Mutating a minibinder against an SH3b domain-containing protein

The starting design is a 91-residue minibinder that lays a strand and a helix against its target, an SH3b domain-containing protein. Every structure and binding outcome here comes from prediction, and none from measurement.

Target sequence: MKKLAIDMADIEVRKNLIHNTESGWYPTVNEDGENVLVMLDKGKGMDVRTEQSNGWIRVDSYDEDGYFEGDSFDGRWNK

Starting binder sequence: MSEMEELAERIARALGDRLKSRLDEEPIVRFIRSIRIQGEPLDDEVIRIRVMVRLKRIPGLTDEMADETERRVGDLAADLLEEIAEELRRE

Backbone model:
Amino acid sequence: MKKLAIDMADIEVRKNLIHNTESGWYPTVNEDGENVLVMLDKGKGMDVRTEQSNGWIRVDSYDEDGYFEGDSFDGRWNK
Amino acid sequence: MSEMEELAERIARALGDRLKSRLDEEPIVRFIRSIRIQGEPLDDEVIRIRVMVRLKRIPGLTDEMADETERRVGDLAADLLEEIAEELRRE
């Protein structure tokens, strides 16, 4: 039985995840200990939201074939 | 223009300048047609920076090469945003 890799740098891993996992929000943690939320829309794509340790929220978006569509960074600024 | 709009635009401009300078040192720069950076406020406390990469149409540019290029730009942007934020908070 193949283990599912959680290596988001691999296009085929992202594509397989998108097509074989039910739609939903899946919290996890990356190698650096940062909270990650994988927001899957089965068969259509996913957004990967990372609470970066520097305080910025990064969202990477992927289409149905696992290809990167873009990213954004949200930063809190007022004091 | 509000203070948050001015801040978001200032950060986006700084990121664009630094990212282009940094990418001139990267092998992947040859695949990049353009980078567009937008900054906007989401509310009175939060700004959003978007980084959009357009790649050149080059024979032999595989999906893996394109993906690696775009992700590398995003990673550099993340590092540079941290630097920019630290510098601006010291003002």
């Amino acid at each position: 039985m193949k283990k599912l890799a959680i290596d988001m740098a691999d296009i085929e891993v992202r594509k397989n995840l998108i097509h074989n996992t039910e739609s939903g929000w899946y919290p996890t943690v990356n190698e650096d200990g940062e909270n990650v939320l994988v927001m899957l829309d089965k068969g259509k794509g996913m957004d990967v939201r990372t609470e970066q340790s520097n305080g910025w929220i990064r969202v990477d978006s992927y289409d149905e074939d696992g290809y990167f569509e873009g990213d954004s960074f949200d930063g809190r600024w007022n004091k | 223009m509000s203070e948050m709009e001015e801040l978001a635009e200032r950060i986006a401009r700084a990121l664009g300048d630094r990212l282009k300078s940094r990418l001139d040192e990267e092998p992947i720069v040859r695949f990049i047609r353009s980078i567009r950076i937008q900054g906007e406020p989401l509310d009175d406390e939060v700004i959003r920076i978007r980084v959009m990469v357009r790649l050149k149409r080059i024979p032999g540019l595989t999906d893996e090469m394109a993906d690696e290029t775009e992700r590398r730009v995003g990673d550099l942007a993340a590092d540079l945003l941290e630097e920019i934020a630290e510098e601006l908070r010291r003002e």

The binder's second strand pairs with a target strand, with Ile47, Ile49 and Val51 making backbone hydrogen bonds to the target's Gly75, Phe73 and Asp71. Alongside, the binder's third helix covers the target's Phe68, Phe73, Trp56 and Trp77. All mutations are in the binder, and each mutant is compared with the parent sequence, the best design up to that point.

What do I11Y, R71F and E82Q do together? Ile11 rests on the target's Trp77, Arg71 on its Ala9 near the like-charged Arg14, and Glu82 on its Asn54. The combination is predicted to be tolerated, with no real gain, so the parent stays. Tyr11 adds the target's Trp56, Phe71 meets its Tyr62 and Phe68, and Gln82 keeps the old contact. Extra aromatic packing need not improve a design.

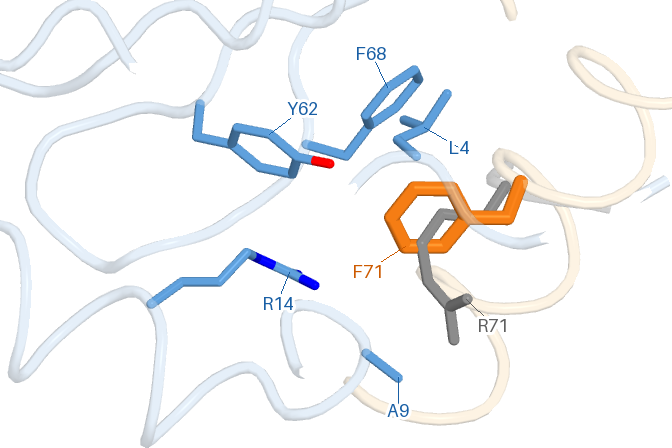
R71F near the target's Ala9, Arg14, Tyr62 and Phe68, with the old side chain gray, the new one orange and target residues blue. Here and below, any dashes link polar atoms that lie close in one sampled model; a bond that most other predictions lack is treated as absent in the text.

How about I49Y, D63E and L88A? Ile49 lies against the target's Trp56, Asp63 hydrogen-bonds to its Tyr67, and Leu88 touches its Trp77. These mutations are predicted to diminish binding sharply and are dropped. No reliable pose emerges. Tyrosine may crowd the paired strand while alanine gives up nonpolar surface, but the effects cannot be separated.

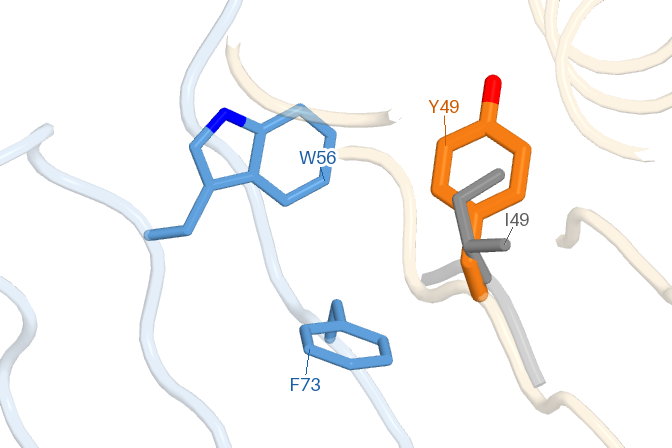
I49Y, overlaid on the parent pose, with the target's Trp56 and Phe73.

What happens with R48Y alone? Arg48 lies across the target's Ser72 and forms a salt bridge with its Asp74. The swap is predicted to be severely damaging and is discarded. The binder has no dependable placement, plausibly because tyrosine cannot supply the charge that complements the aspartate.

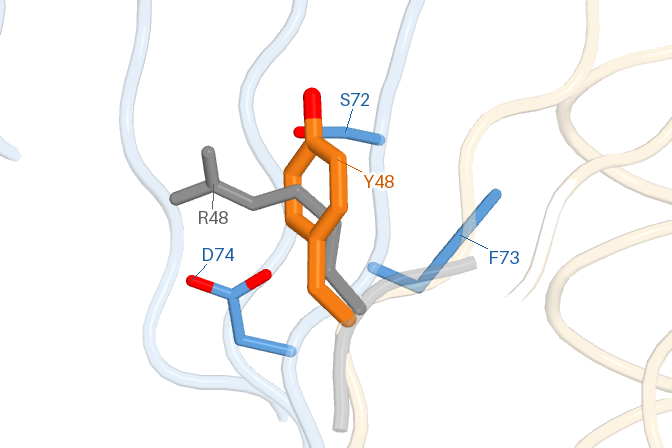
R48Y, overlaid on the parent pose, with the target's Ser72, Phe73 and Asp74.

Ile11, Ala85 and Leu88 all touch the target's Trp77, so what follows from I11M, A85F and L88V? Predicted binding hardly moves, and the parent is retained. Met11 switches to the target's Trp56, Phe85 touches both tryptophans, and Val88 stays on Trp77, joined by the binder's Met4 and Arg89. This patch seems to accept several nonpolar arrangements.

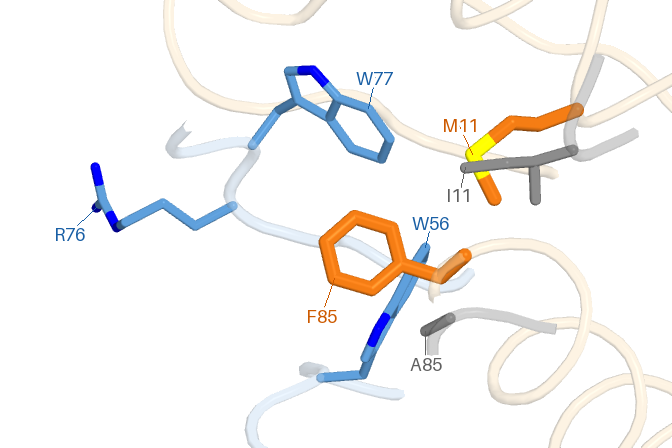
A85F and I11M beside the target's Trp56, Arg76 and Trp77.

Glu70, in the third helix, leans on the target's Phe68. How does E70F fare? It is predicted to be highly damaging and is set aside. The model cannot settle on a pose. Pairing aromatic rings sounds attractive, but there may be too little room for a rigid ring here.

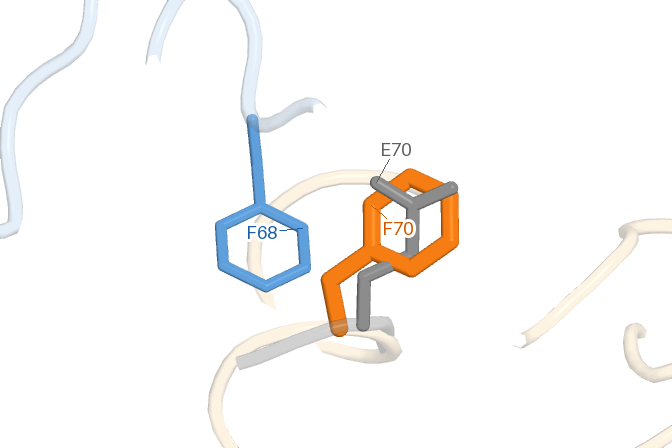
E70F, overlaid on the parent pose, with the target's Phe68.

And L42F, where a leucine in the first strand only grazes the target's Asp74? A steep loss of binding is predicted, so leucine stays. The pose becomes uncertain, which so faint a contact does not explain.

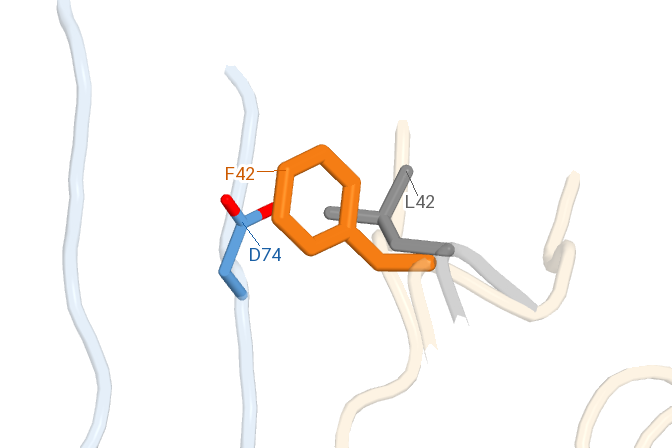
L42F, overlaid on the parent pose, with the target's Asp74.

What of I11M, R48L, R50K and V51L? Ile11 touches the target's Trp77, Arg48 pairs with its Asp74, Arg50 brushes its Asp71 and Ser72, and Val51 sits on its Phe73. The set is predicted to diminish binding greatly and is not kept. No trustworthy complex forms. Losing the Arg48 salt bridge is one suspect, though its strand neighbors change too.

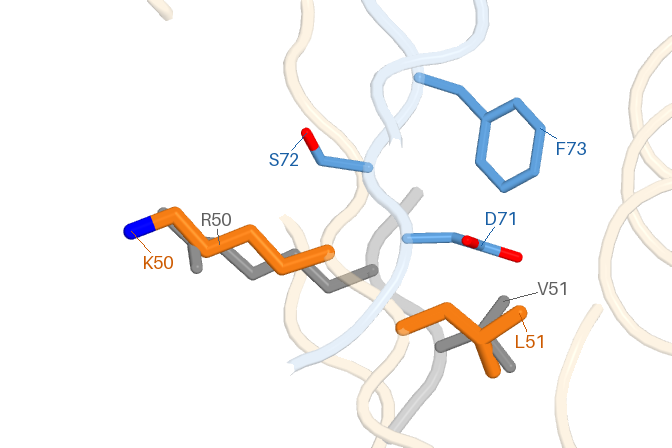
V51L and R50K with the target's Asp71, Ser72 and Phe73.

Where do I11L, E45R, R48Y and E70Q lead? Ile11, Arg48 and Glu70 meet the target's Trp77, Asp74 and Phe68, while Glu45 forms a salt bridge with its Arg76 and hydrogen-bonds to its Trp77 backbone and Asn78. This mutant is predicted to be very damaging and is dropped. The strand pairing slips by two residues: Ile47 now bonds to the target's Trp77, Ile49 to its Gly75 and Arg45 to its Lys79, while Val51 loses its backbone partner. Leu11 keeps its contact, and Tyr48 and Gln70 hydrogen-bond to the target's Asp74 and Arg58. These new bonds apparently cannot compensate for the slip and the lost salt bridges.

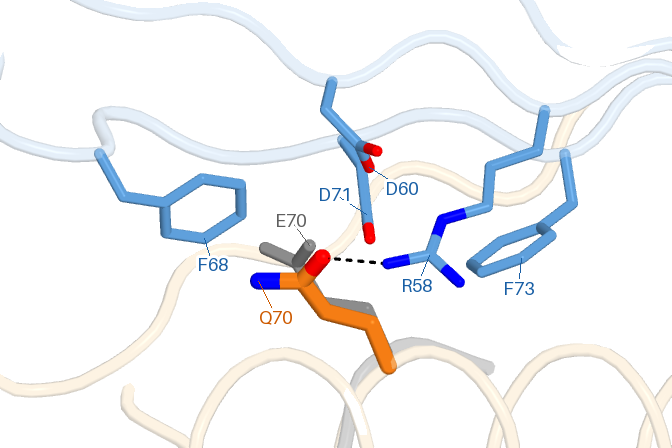
E70Q with the target's Arg58, Phe68 and Asp71, the old binder overlaid on the new pose.

Val51 bonds to the backbone of the target's Asp71 and nestles against its Phe73. What does V51Q do? It is predicted to diminish binding drastically, so valine remains. The placement is unreliable. Valine suits both a strand and an aromatic neighbor, and a longer, polar glutamine probably serves less well.

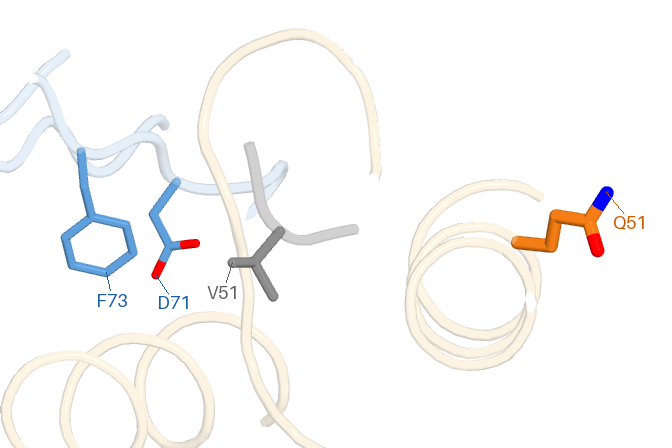
V51Q, overlaid on the parent pose, with the target's Asp71 and Phe73.

What does E70A make of the glutamate's contact with the target's Phe68? The mutation is predicted to be advantageous, and this mutant becomes the parent sequence. Ala70 still touches the ring. A compact, helix-friendly residue may fit more easily here, consistent with the crowding suspected for phenylalanine.

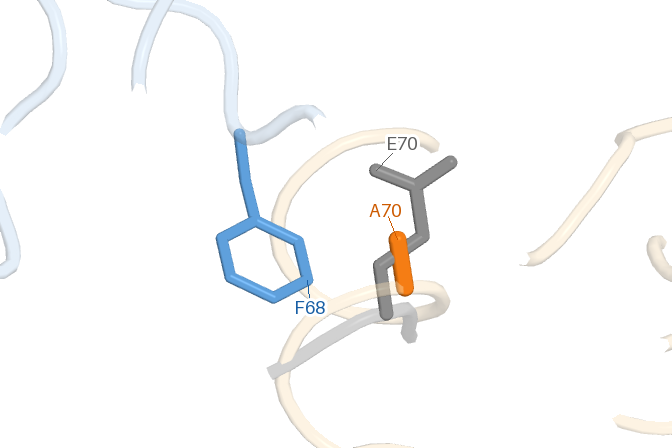
E70A beside the target's Phe68.

Arg50 has only glancing contact with the target's Asp71 and Ser72. How does R50L turn out? The change is predicted to be badly damaging and is discarded. No clear pose is found. The contacts say little about why, though arginine may suit the acidic target strand.

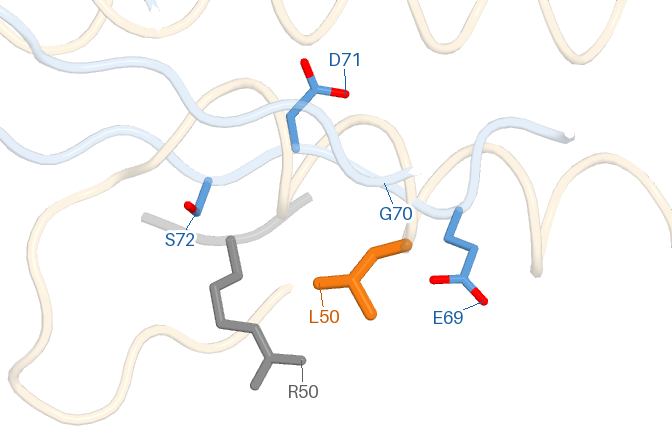
R50L, overlaid on the parent pose, with the target's Glu69, Asp71 and Ser72.

What comes of E45Y, D67W and A70E? Glu45 forms a salt bridge with the target's Arg76, Asp67 forms one with its Arg14 and touches its Ile11, and Ala70 meets its Phe68. Together they are predicted to boost binding, and all are carried forward. Tyr45 keeps the backbone bond to the target's Trp77, while Trp67 spreads over the target's Met8, Ala9 and Arg14 and hydrogen-bonds to its Tyr62. The restored Glu70 rests on Phe68 again. Broad tryptophan packing may outweigh the lost salt bridges, although no mutation can claim sole credit.

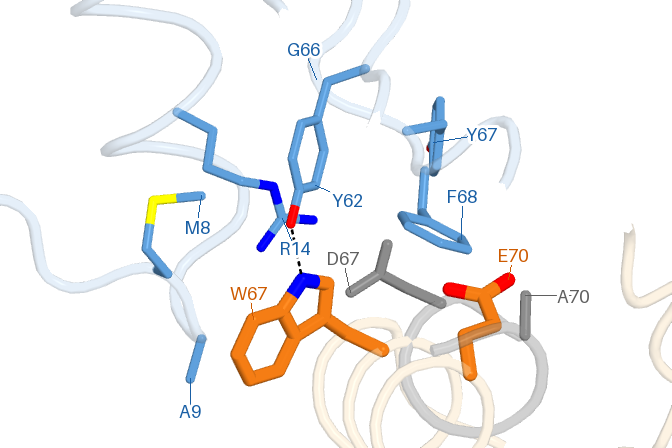
D67W and A70E with the target's Met8, Ala9, Arg14, Tyr62 and Phe68.

What about D44I, at a loop residue that skims the target's Trp77? It is predicted to be tolerated without benefit, and the parent stands. Ile44 finds no lasting partner, so its nonpolar surface probably goes unused, though the binder's Tyr45 now touches the target's Arg76.

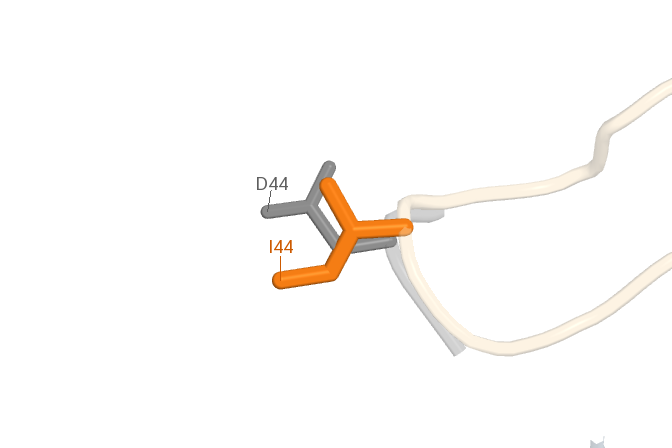
D44I, with no target residue near enough to be drawn.

Ile47 lies against the target's Trp56 and Trp77 and bonds to the backbone of its Gly75. What is the effect of I47N? Binding is predicted to fall steeply, so isoleucine is kept. The complex has no convincing pose. Asparagine is polar and a poor strand former, likely a mismatch beside the tryptophans.

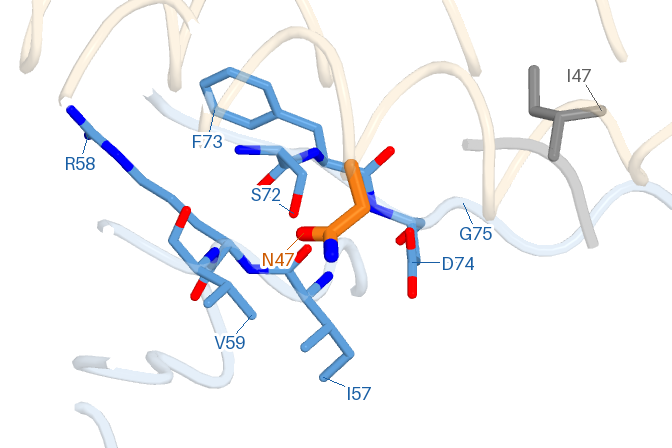
I47N, overlaid on the parent pose, with the target's Phe73, Asp74 and Gly75.

How do L42A, R48K, E64W and A78I fare? Leu42 and Glu64 graze the target's Asp74 and Ala9, Arg48 pairs with that aspartate, and Ala78 sits on the target's Phe73. The group is predicted to be severely damaging and is dropped. The pose is unresolved. Lysine preserves the charge, so arginine's shape may matter, but isoleucine crowding Phe73 or either other change could be responsible.

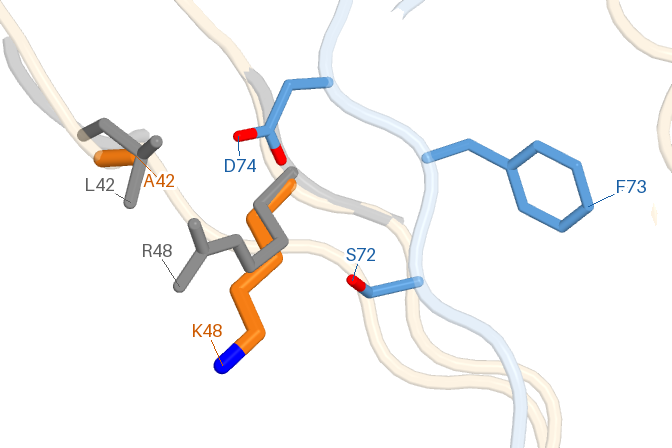
R48K and L42A, overlaid on the parent pose, with the target's Ser72, Phe73 and Asp74.

And V46L, D75I and E82R? Val46 lightly touches the target's Asp74 through Arg76, Asp75 forms a salt bridge with its Arg58, and Glu82 rests on its Asn54. They are predicted to diminish binding heavily, leaving the parent in place. Leu46 lies more fully against the target's Gly75 and Arg76, and Arg82 keeps the old contact, but Ile75 scarcely reaches Arg58. The missing salt bridge may contribute, as may the binder's Arg89 losing the target's Arg76 and Trp77.

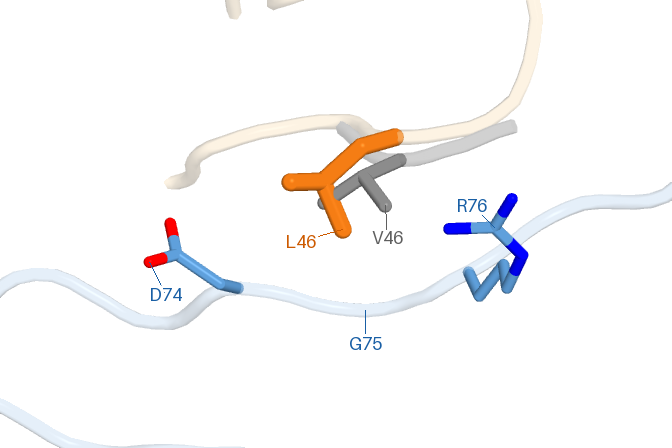
V46L with the target's Asp74, Gly75 and Arg76.

What happens with K20M, E68R, G74I and R89W? Lys20 and Glu68 have no regular target partner, Gly74 barely reaches the target's Arg58, Asp71 and Phe73, and Arg89 touches its Trp77 and bonds to its Arg76 backbone. The set is predicted to be advantageous and becomes the parent sequence. Ile74 fills the space among the target's Arg58, Phe68, Asp71 and Phe73, while Trp89 covers its Trp77, Asn78 and Lys79. Met20 stays clear, Arg68 grazes the target's Ala9, and the binder's Arg71 gains a salt bridge to the target's Asp32. Fuller packing is a likely reason, but no mutation is tested alone.

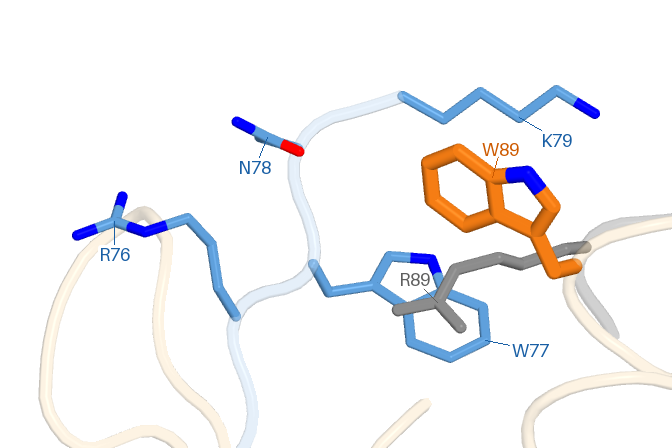
R89W with the target's Arg76, Trp77, Asn78 and Lys79.

What do V46S, W67D and L76I bring? Val46 skims the target strand, Trp67 covers the target's Met8, Ala9 and Arg14 and bonds to its Tyr62, and Leu76 has no consistent contact. The mutant is predicted to be damaging and is not adopted. Asp67 recovers its salt bridge to the target's Arg14 but gives up the broad packing, while Ser46 and Ile76 make little or no contact. This again suggests that tryptophan suits position 67, without isolating it.

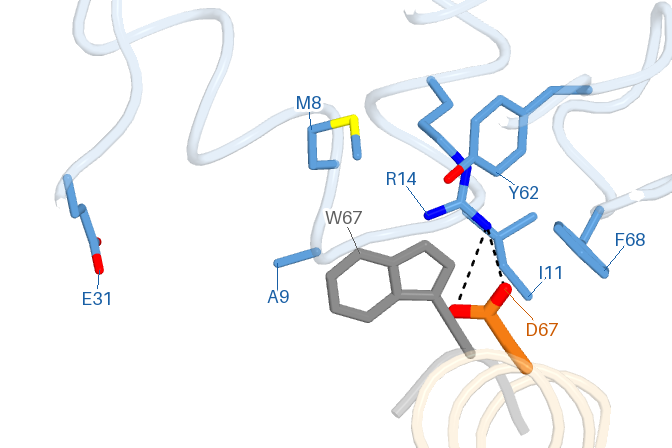
W67D with the target's Met8, Ala9, Ile11, Arg14 and Tyr62.

The best design overall carries K20M, E45Y, D67W, E68R, G74I and R89W. It is predicted to bind far better than the start, with a confidently modelled interface.

Final binder sequence: MSEMEELAERIARALGDRLMSRLDEEPIVRFIRSIRIQGEPLDDYVIRIRVMVRLKRIPGLTDEMAWRTERRVIDLAADLLEEIAEELWRE

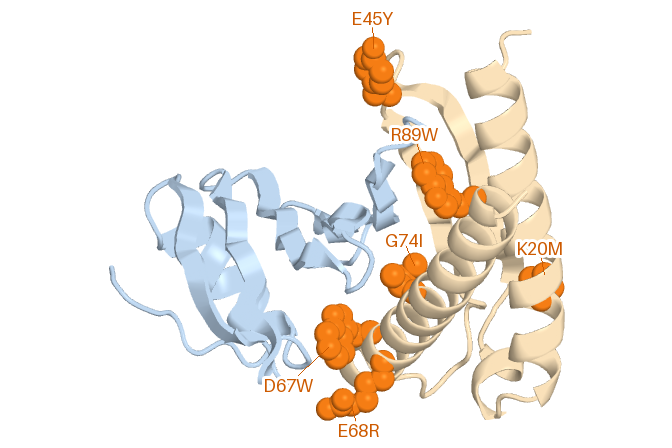
The final complex, target pale blue and binder pale orange, with side chains that differ from the start as orange spheres.

What, then, does this target want? The predictions favor a binder strand paired in its original register, with nonpolar, beta-branched Ile47, Ile49 and Val51 against the target's aromatic residues, and Arg48 reaching the target's Asp74. They also favor keeping Leu42 and Arg50, despite their faint contacts.

Along the binder's helix, the favored design has tryptophans at 67 and 89, isoleucine at 74, small alanines and Leu81 over the target's Phe73, and Asp75 opposite its Arg58, though the evidence for these comes from grouped mutations or contacts alone. Position 70 accepts alanine or glutamate. The predictions argue against phenylalanine at 42 or 70, polar side chains at 47 or 51, and removing the positive charge at 48 or 50.